# Designing a minibinder against a Smg homolog

Let's begin with a tryptophan. It sat on a helix of our target, the protein Smg homolog from Gammaproteobacteria, with greasy side chains to one side and a lysine and a glutamate to the other. Across this mixed surface lay a 65-residue minibinder with two helices.

The target: MKENVLDVLMYLFETYIDADEEPEPNQNVLRGELVRAGFGSTEIDRALDWLDGLTENHDSLAFHPQTDSSTRVYSDVERERLDSHARGFILYLEQIGILSPTQREILVDRLLALESPDIDVEQIKWVVLMVLFSQPGQEMAYARMEDLVFEENTGLIH

The starting binder: PKKLSEEKREKLYKKMDKLFELLVKYWEGDNYDELSEEEIKEFKEILEEFFERFQRILDVNEGAN

Predicted structure:
Amino acid sequence: MKENVLDVLMYLFETYIDADEEPEPNQNVLRGELVRAGFGSTEIDRALDWLDGLTENHDSLAFHPQTDSSTRVYSDVERERLDSHARGFILYLEQIGILSPTQREILVDRLLALESPDIDVEQIKWVVLMVLFSQPGQEMAYARMEDLVFEENTGLIH
Amino acid sequence: PKKLSEEKREKLYKKMDKLFELLVKYWEGDNYDELSEEEIKEFKEILEEFFERFQRILDVNEGAN
């Protein structure tokens, strides 16, 4: 089964937009919605704390030098949680340019924070999207993808 | 109000898998496997949907404290 954090996030993803696009202006309203959906307070706290960590991961990057971007060396703790298939998938995303070295470090931190004994590729995909969308300037990465499609490979705008 | 059904969870994972398939093809798009017009449209629709939904979740959570 998937992590409680992902269960909460998937619920919000599917139902928050379906709530007639009503804005939920604060965390207390969000917590109330999750309680009504049947989530326990511990599950809710873990998920919301995990979400807070997405914007705070930049400070933790001091533990991992970004100049070692070509091949990241994983610690014993990290390898216990991220098997060779998971690490290979992360490396692949970095090699093709979807993840920067900074985003890779945020991703690894957020994956470990799930506290799951098993982290599979589906969880990694979900967390990758959240990392990409939570970054300052995520509009710029999104706009770059649109530029590549609509520019017809001319590159005249840049 | 209930937690997501197993069917809805599975549909969401399939949509995410499709988004990633298209994202990878798009990002590698300087080879011969460029996206078709239909794939580009699907990619943009899913990407925009996921971006908007995640952004709303992040905005509400950030505004709580």

That tryptophan was the target's W126. Every contact and outcome you'll hear about came from computing a structure and evaluating its interface, so none was measured. Each change was made to the binder and compared with the working design, the best one so far.

## L19->M

L19->M was predicted to leave affinity about the same. Methionine leaned on the target's L129 from the first helix, just as leucine had, so either seemed an adequate greasy partner.

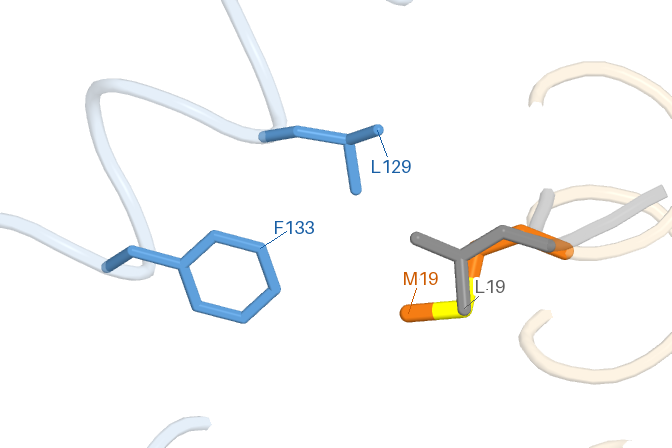
L19->M near target L129 and F133, with the old side chain gray, the new one orange and target residues blue. Each close-up shows one of several predicted models, with close polar atoms joined by dashes; some don't hold up in repeat predictions, and the text doesn't count them.

## K2->H, Y13->F and N65->K

K2->H, Y13->F and N65->K together ranked level with the working design. Histidine settled against the target's A37, which lysine had only grazed, while position 65 stayed unengaged. Phenylalanine kept tyrosine's contacts with target M10 and E122, suggesting the hydroxyl mattered little.

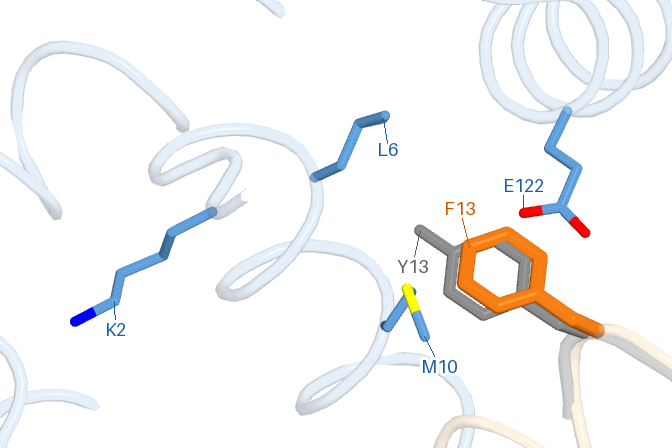
Y13->F beside target M10 and E122.

## L58->H

L58->H made no real difference to the ranking. On the second helix, position 58 traded the target's S134 for its T55, and binder E62 lost its hydrogen bond to that threonine.

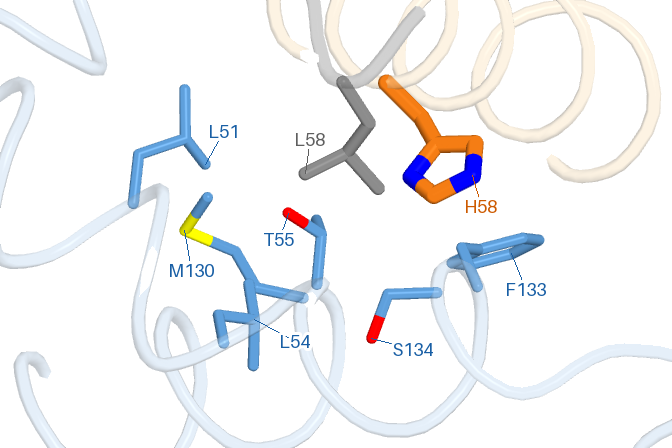
L58->H among target L51, T55 and S134.

## V60->S

With V60->S, expected affinity held steady. Serine gave up valine's contact with the target's N26 but hydrogen-bonded to its Y16 and, backbone to backbone, its Q27. Those polar gains perhaps just offset the lost hydrocarbon.

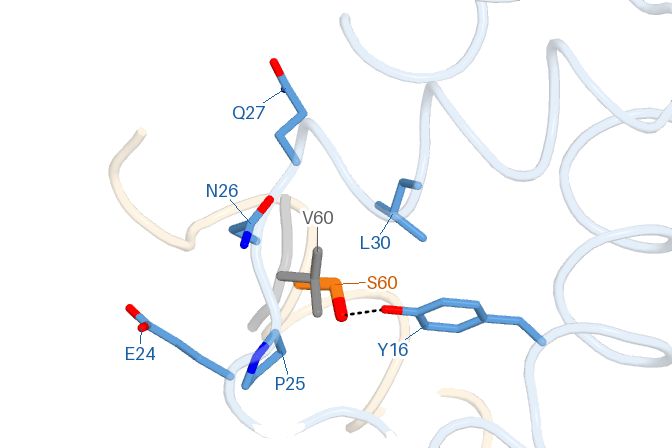
V60->S near target Y16, N26 and Q27.

## R53->A

R53->A was predicted to bind about as tightly as before. That may surprise you, since arginine's salt bridge to target E14 and hydrogen bond to the target's F13 backbone both disappeared. Alanine still touched target F13 and I17 and added Y16, so the polar links looked dispensable.

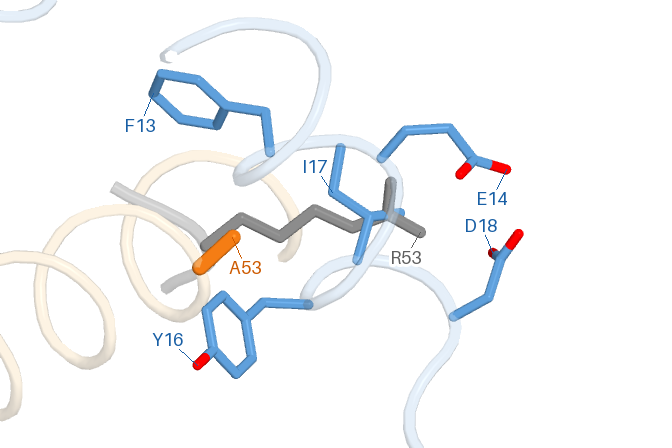
R53->A facing target F13, E14, Y16 and I17.

## D17->E

D17->E was expected to enhance affinity, and it became the working design. Both acids, on the first helix, formed a salt bridge with the target's K125 despite the like charge of its nearby E122. Glutamate, one carbon longer, also lay against the lysine, which may explain the gain. Elsewhere, binder F50 reached the target's W126.

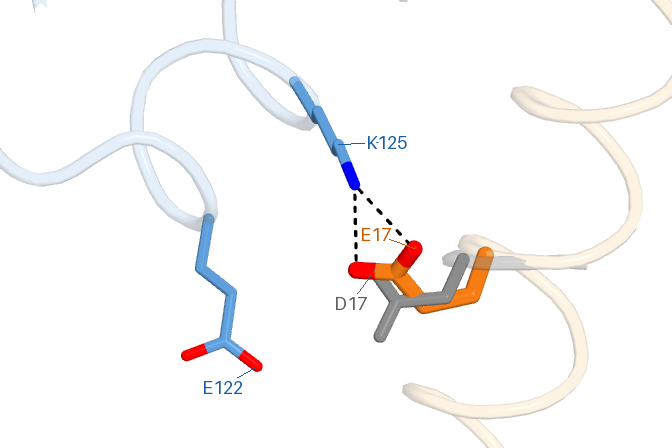
D17->E beside target E122 and K125.

## F50->Y

F50->Y ranked lower. Phenylalanine had nestled among the target's aromatic F13, W126 and F133. Tyrosine left W126, touched target I17 and hydrogen-bonded to target D18. Its hydroxyl, needing a polar partner, may have drawn the ring out of place.

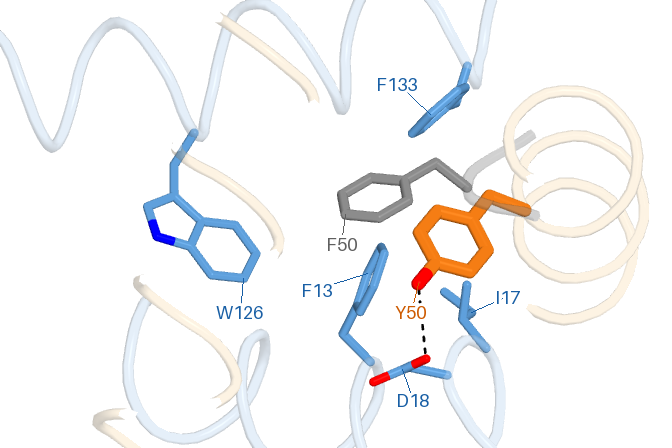
F50->Y among target F13, D18, W126 and F133.

## L4->P, M16->Q and F51->Y

The design with L4->P, M16->Q and F51->Y was predicted to bind more weakly. Proline, in the opening loop, lost the target's M10 and E14. Glutamine lost its L129, while tyrosine added its F150. Shedding hydrophobic contact was a plausible cause, though no single change could be blamed.

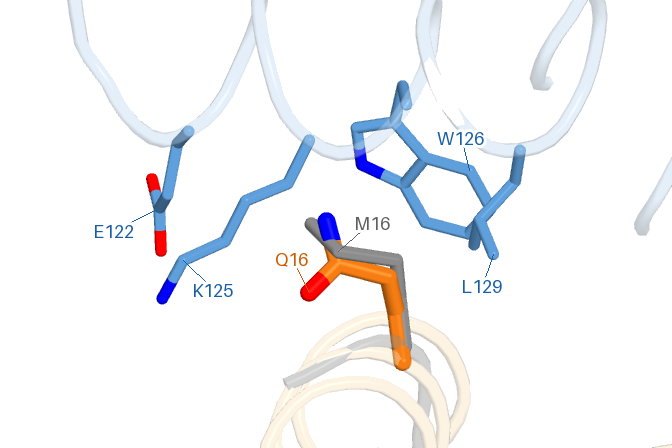
M16->Q near target K125, W126 and L129.

## Y26->I, F43->K and F54->W

Y26->I, F43->K and F54->W ranked far lower, and the binder could not be placed reliably. Previously, Y26 and F43 had both covered the target's L148, and F54 had met its M130 and F133. Charge or extra bulk might have upset those greasy patches, but we had no trustworthy contacts to check.

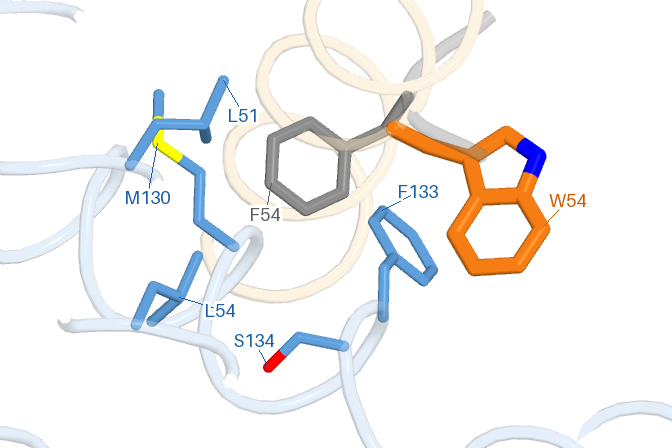
F54->W, laid onto the earlier design's pose, near target M130 and F133.

## V24->N

V24->N was expected to reduce affinity. Valine had rested on the target's Y92 and I96. Asparagine hydrogen-bonded to Y92 but gave up that packing, and binder F20, a helical turn away, lost target L93 and V128. The patch apparently preferred hydrocarbon to an amide.

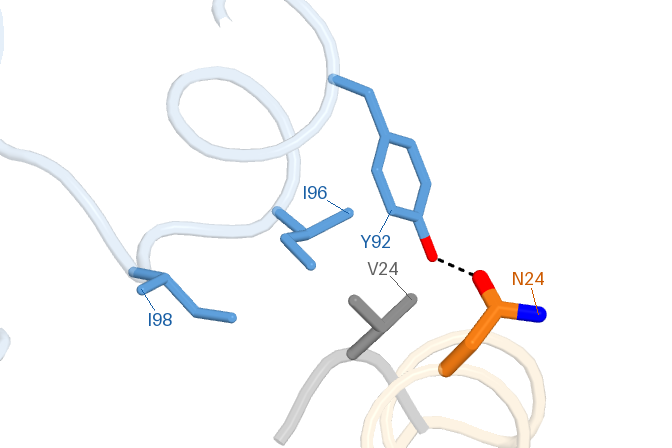
V24->N beside target Y92 and I96.

## L12->I

L12->I left the ranking essentially unchanged. Isoleucine, equally greasy and the same size, preserved leucine's contacts with target M10, F13 and W126 and also touched E14.

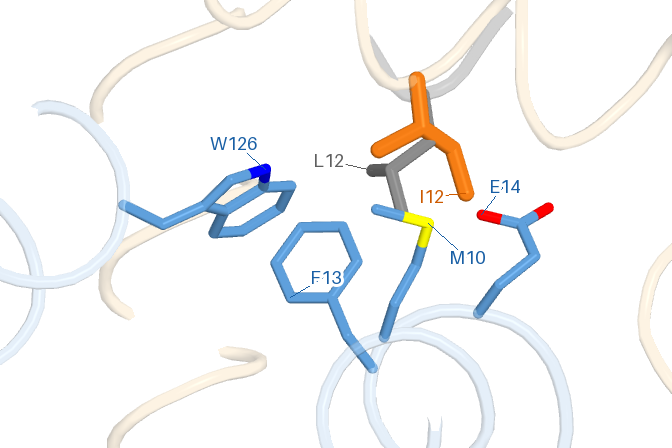
L12->I against target M10, F13, E14 and W126.

## E17->W, E28->F and R53->F

Combining E17->W, E28->F and R53->F was predicted to weaken binding greatly, and no dependable arrangement emerged. The old side chains had made polar links to target K125, Y92 and E14, respectively. Since position 53 had tolerated alanine, losing arginine alone seemed an unlikely explanation. Added bulk or the missing glutamates remained suspects.

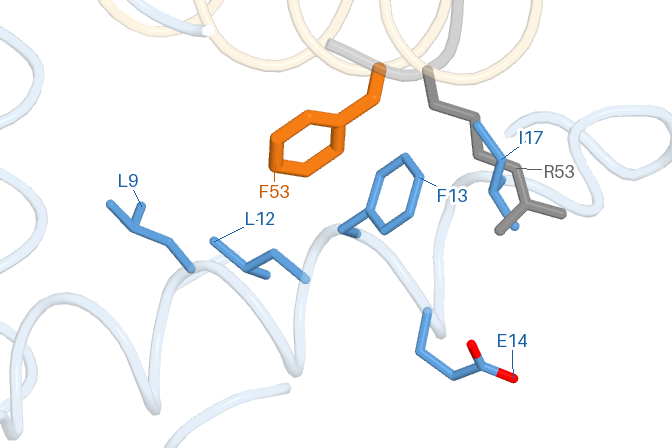
R53->F near target F13, E14 and I17.

## L4->F, R9->G and Y26->H

With L4->F, R9->G and Y26->H, the design ranked much lower. Phenylalanine kept only the target's Y11. Glycine, which tends to loosen helices, exchanged a salt bridge with target D7 for a backbone hydrogen bond to target E14. Histidine let go of target R144 and L148. Any of these losses could have contributed.

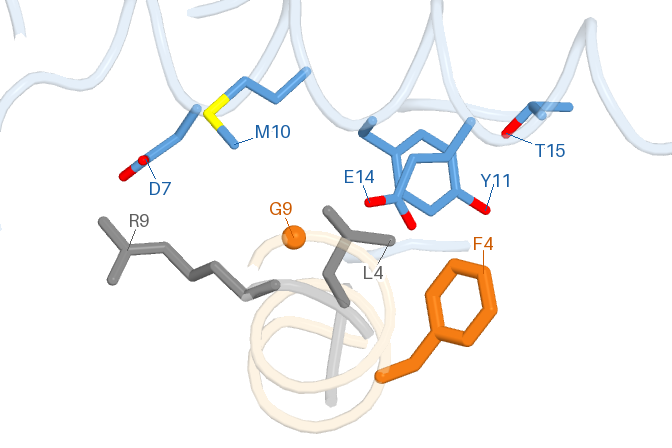
L4->F and R9->G near target D7, M10, Y11 and E14.

## L19->V

L19->V was predicted to bind more weakly. Valine scarcely reached the target's L129, which both leucine and methionine had contacted. Length therefore seemed to matter here, along with greasiness.

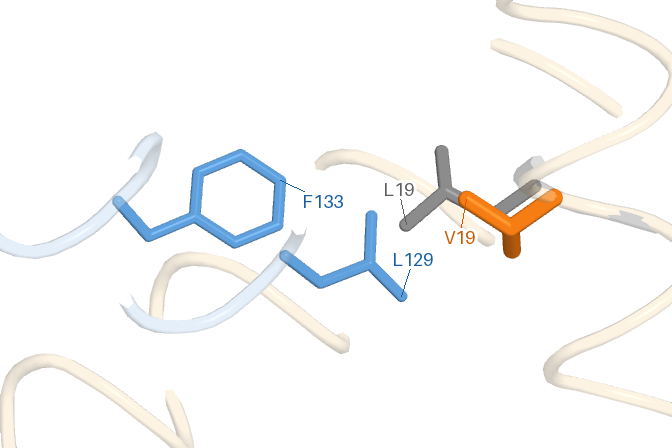
L19->V opposite target L129 and F133.

## L19->I, L23->Y and R53->Q

L19->I, L23->Y and R53->Q were together expected to reduce affinity sharply. Isoleucine still reached the target's L129. Tyrosine traded target M145 for L132 and A141, and glutamine shifted from target F13 and E14 to Y16 and I17. These rearrangements did not readily explain so large a drop.

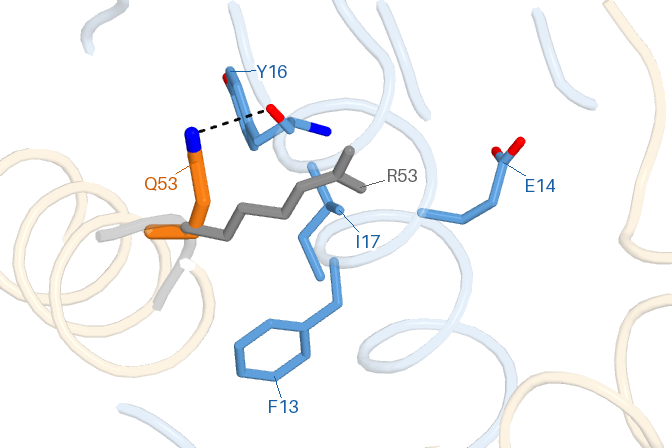
R53->Q near target F13, E14, Y16 and I17.

## L12->Y, R56->I and N65->Y

The design carrying L12->Y, R56->I and N65->Y ranked lower. Y12 kept leucine's partners and added target E14, I56 stayed on target I17, and the tail remained free. Elsewhere, binder M16 lost target K125 and binder F50 lost target W126. Crowding by Y12 was one possible, untested cause.

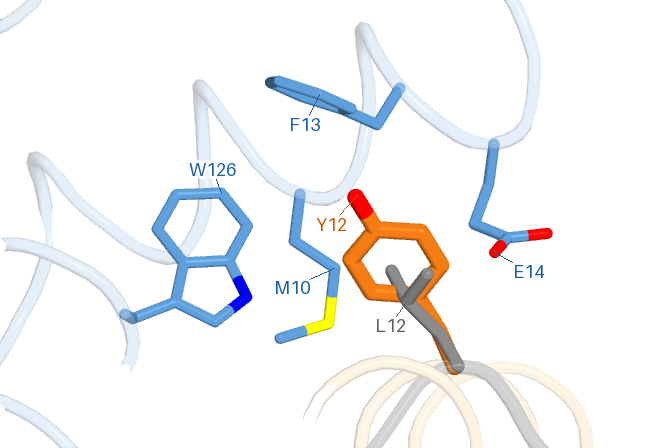
L12->Y against target M10, F13 and W126.

## L23->Y

On its own, L23->Y left predicted affinity about where it was. The ring retained the target's I98 and M145 and added its L132, so there seemed to be room. The earlier sharp drop thus probably involved L19->I, R53->Q or their combination with this tyrosine.

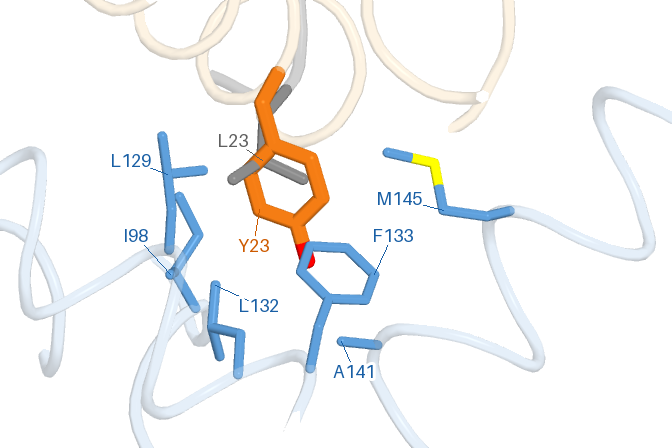
L23->Y among target I98, L132 and M145.

## W27->Y, K44->R and V60->A

W27->Y, K44->R and V60->A were predicted to tighten binding, and all were carried into the working design. Tyrosine stayed on target I96, G97, I98 and R144, but lost A141, M145 and tryptophan's hydrogen bond to the G97 backbone. Arginine reached target V149, where lysine had made no lasting contact.

Alanine kept valine's partners and gained a backbone hydrogen bond with target Q27. Serine had made that bond without benefit, so we couldn't credit it, or any one change.

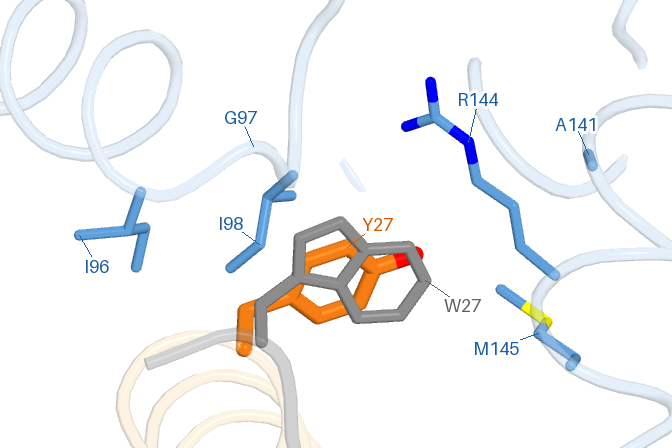
W27->Y near target I96, G97, I98 and R144.

## L35->F, F51->I and L58->Q

L35->F, F51->I and L58->Q ranked alongside the new working design. Position 35, in the connecting loop, stayed clear of the target. Isoleucine held the target's F133 but lost its Y142, and glutamine matched leucine's contacts with target L51 and S134. As with histidine, position 58 appeared to accept polarity.

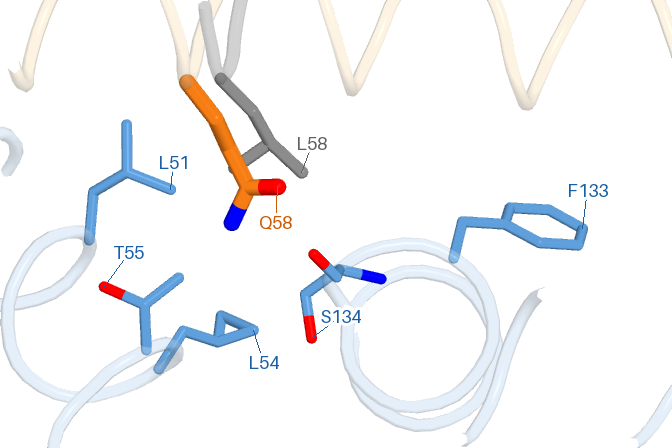
L58->Q near target L51 and S134.

## What the predictions favored

The best design overall carried D17->E, W27->Y, K44->R and V60->A. It ranked far higher than the start, with a confidently predicted interface.

Its sequence: PKKLSEEKREKLYKKMEKLFELLVKYYEGDNYDELSEEEIKEFREILEEFFERFQRILDANEGAN

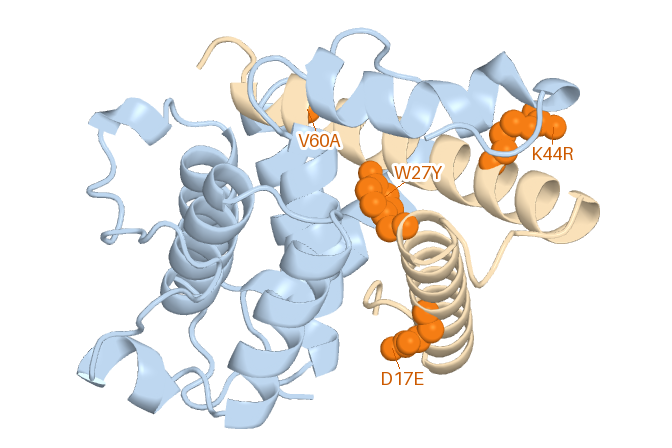
The final complex, with the target pale blue, the binder pale orange and side chains that differ from the start as orange spheres.

So what did this target want? The predictions favored a hydrophobic core. Binder L12, M16 and F50 surrounded the target's W126, F20 met its F89, L93 and V128, and L47, F51 and F54 joined F50 around its F133. Position 19 did best with leucine or methionine reaching target L129, position 24 with valine against target Y92 and I96, and position 50 with a ring free of a hydroxyl.

Around that core, they favored glutamate at 17 for the target's K125 and, as a set, tyrosine at 27, arginine at 44 and alanine at 60. Positions 23, 53 and 58 each allowed some variation.

The things to avoid were shortening position 19 and adding polarity at 24 or 50, even when it bought a hydrogen bond. More tentatively, since those changes came in groups, the predictions argued against replacing polar links with bulky rings or disturbing binder L4, R9, Y26 and F43 at the edges of the interface.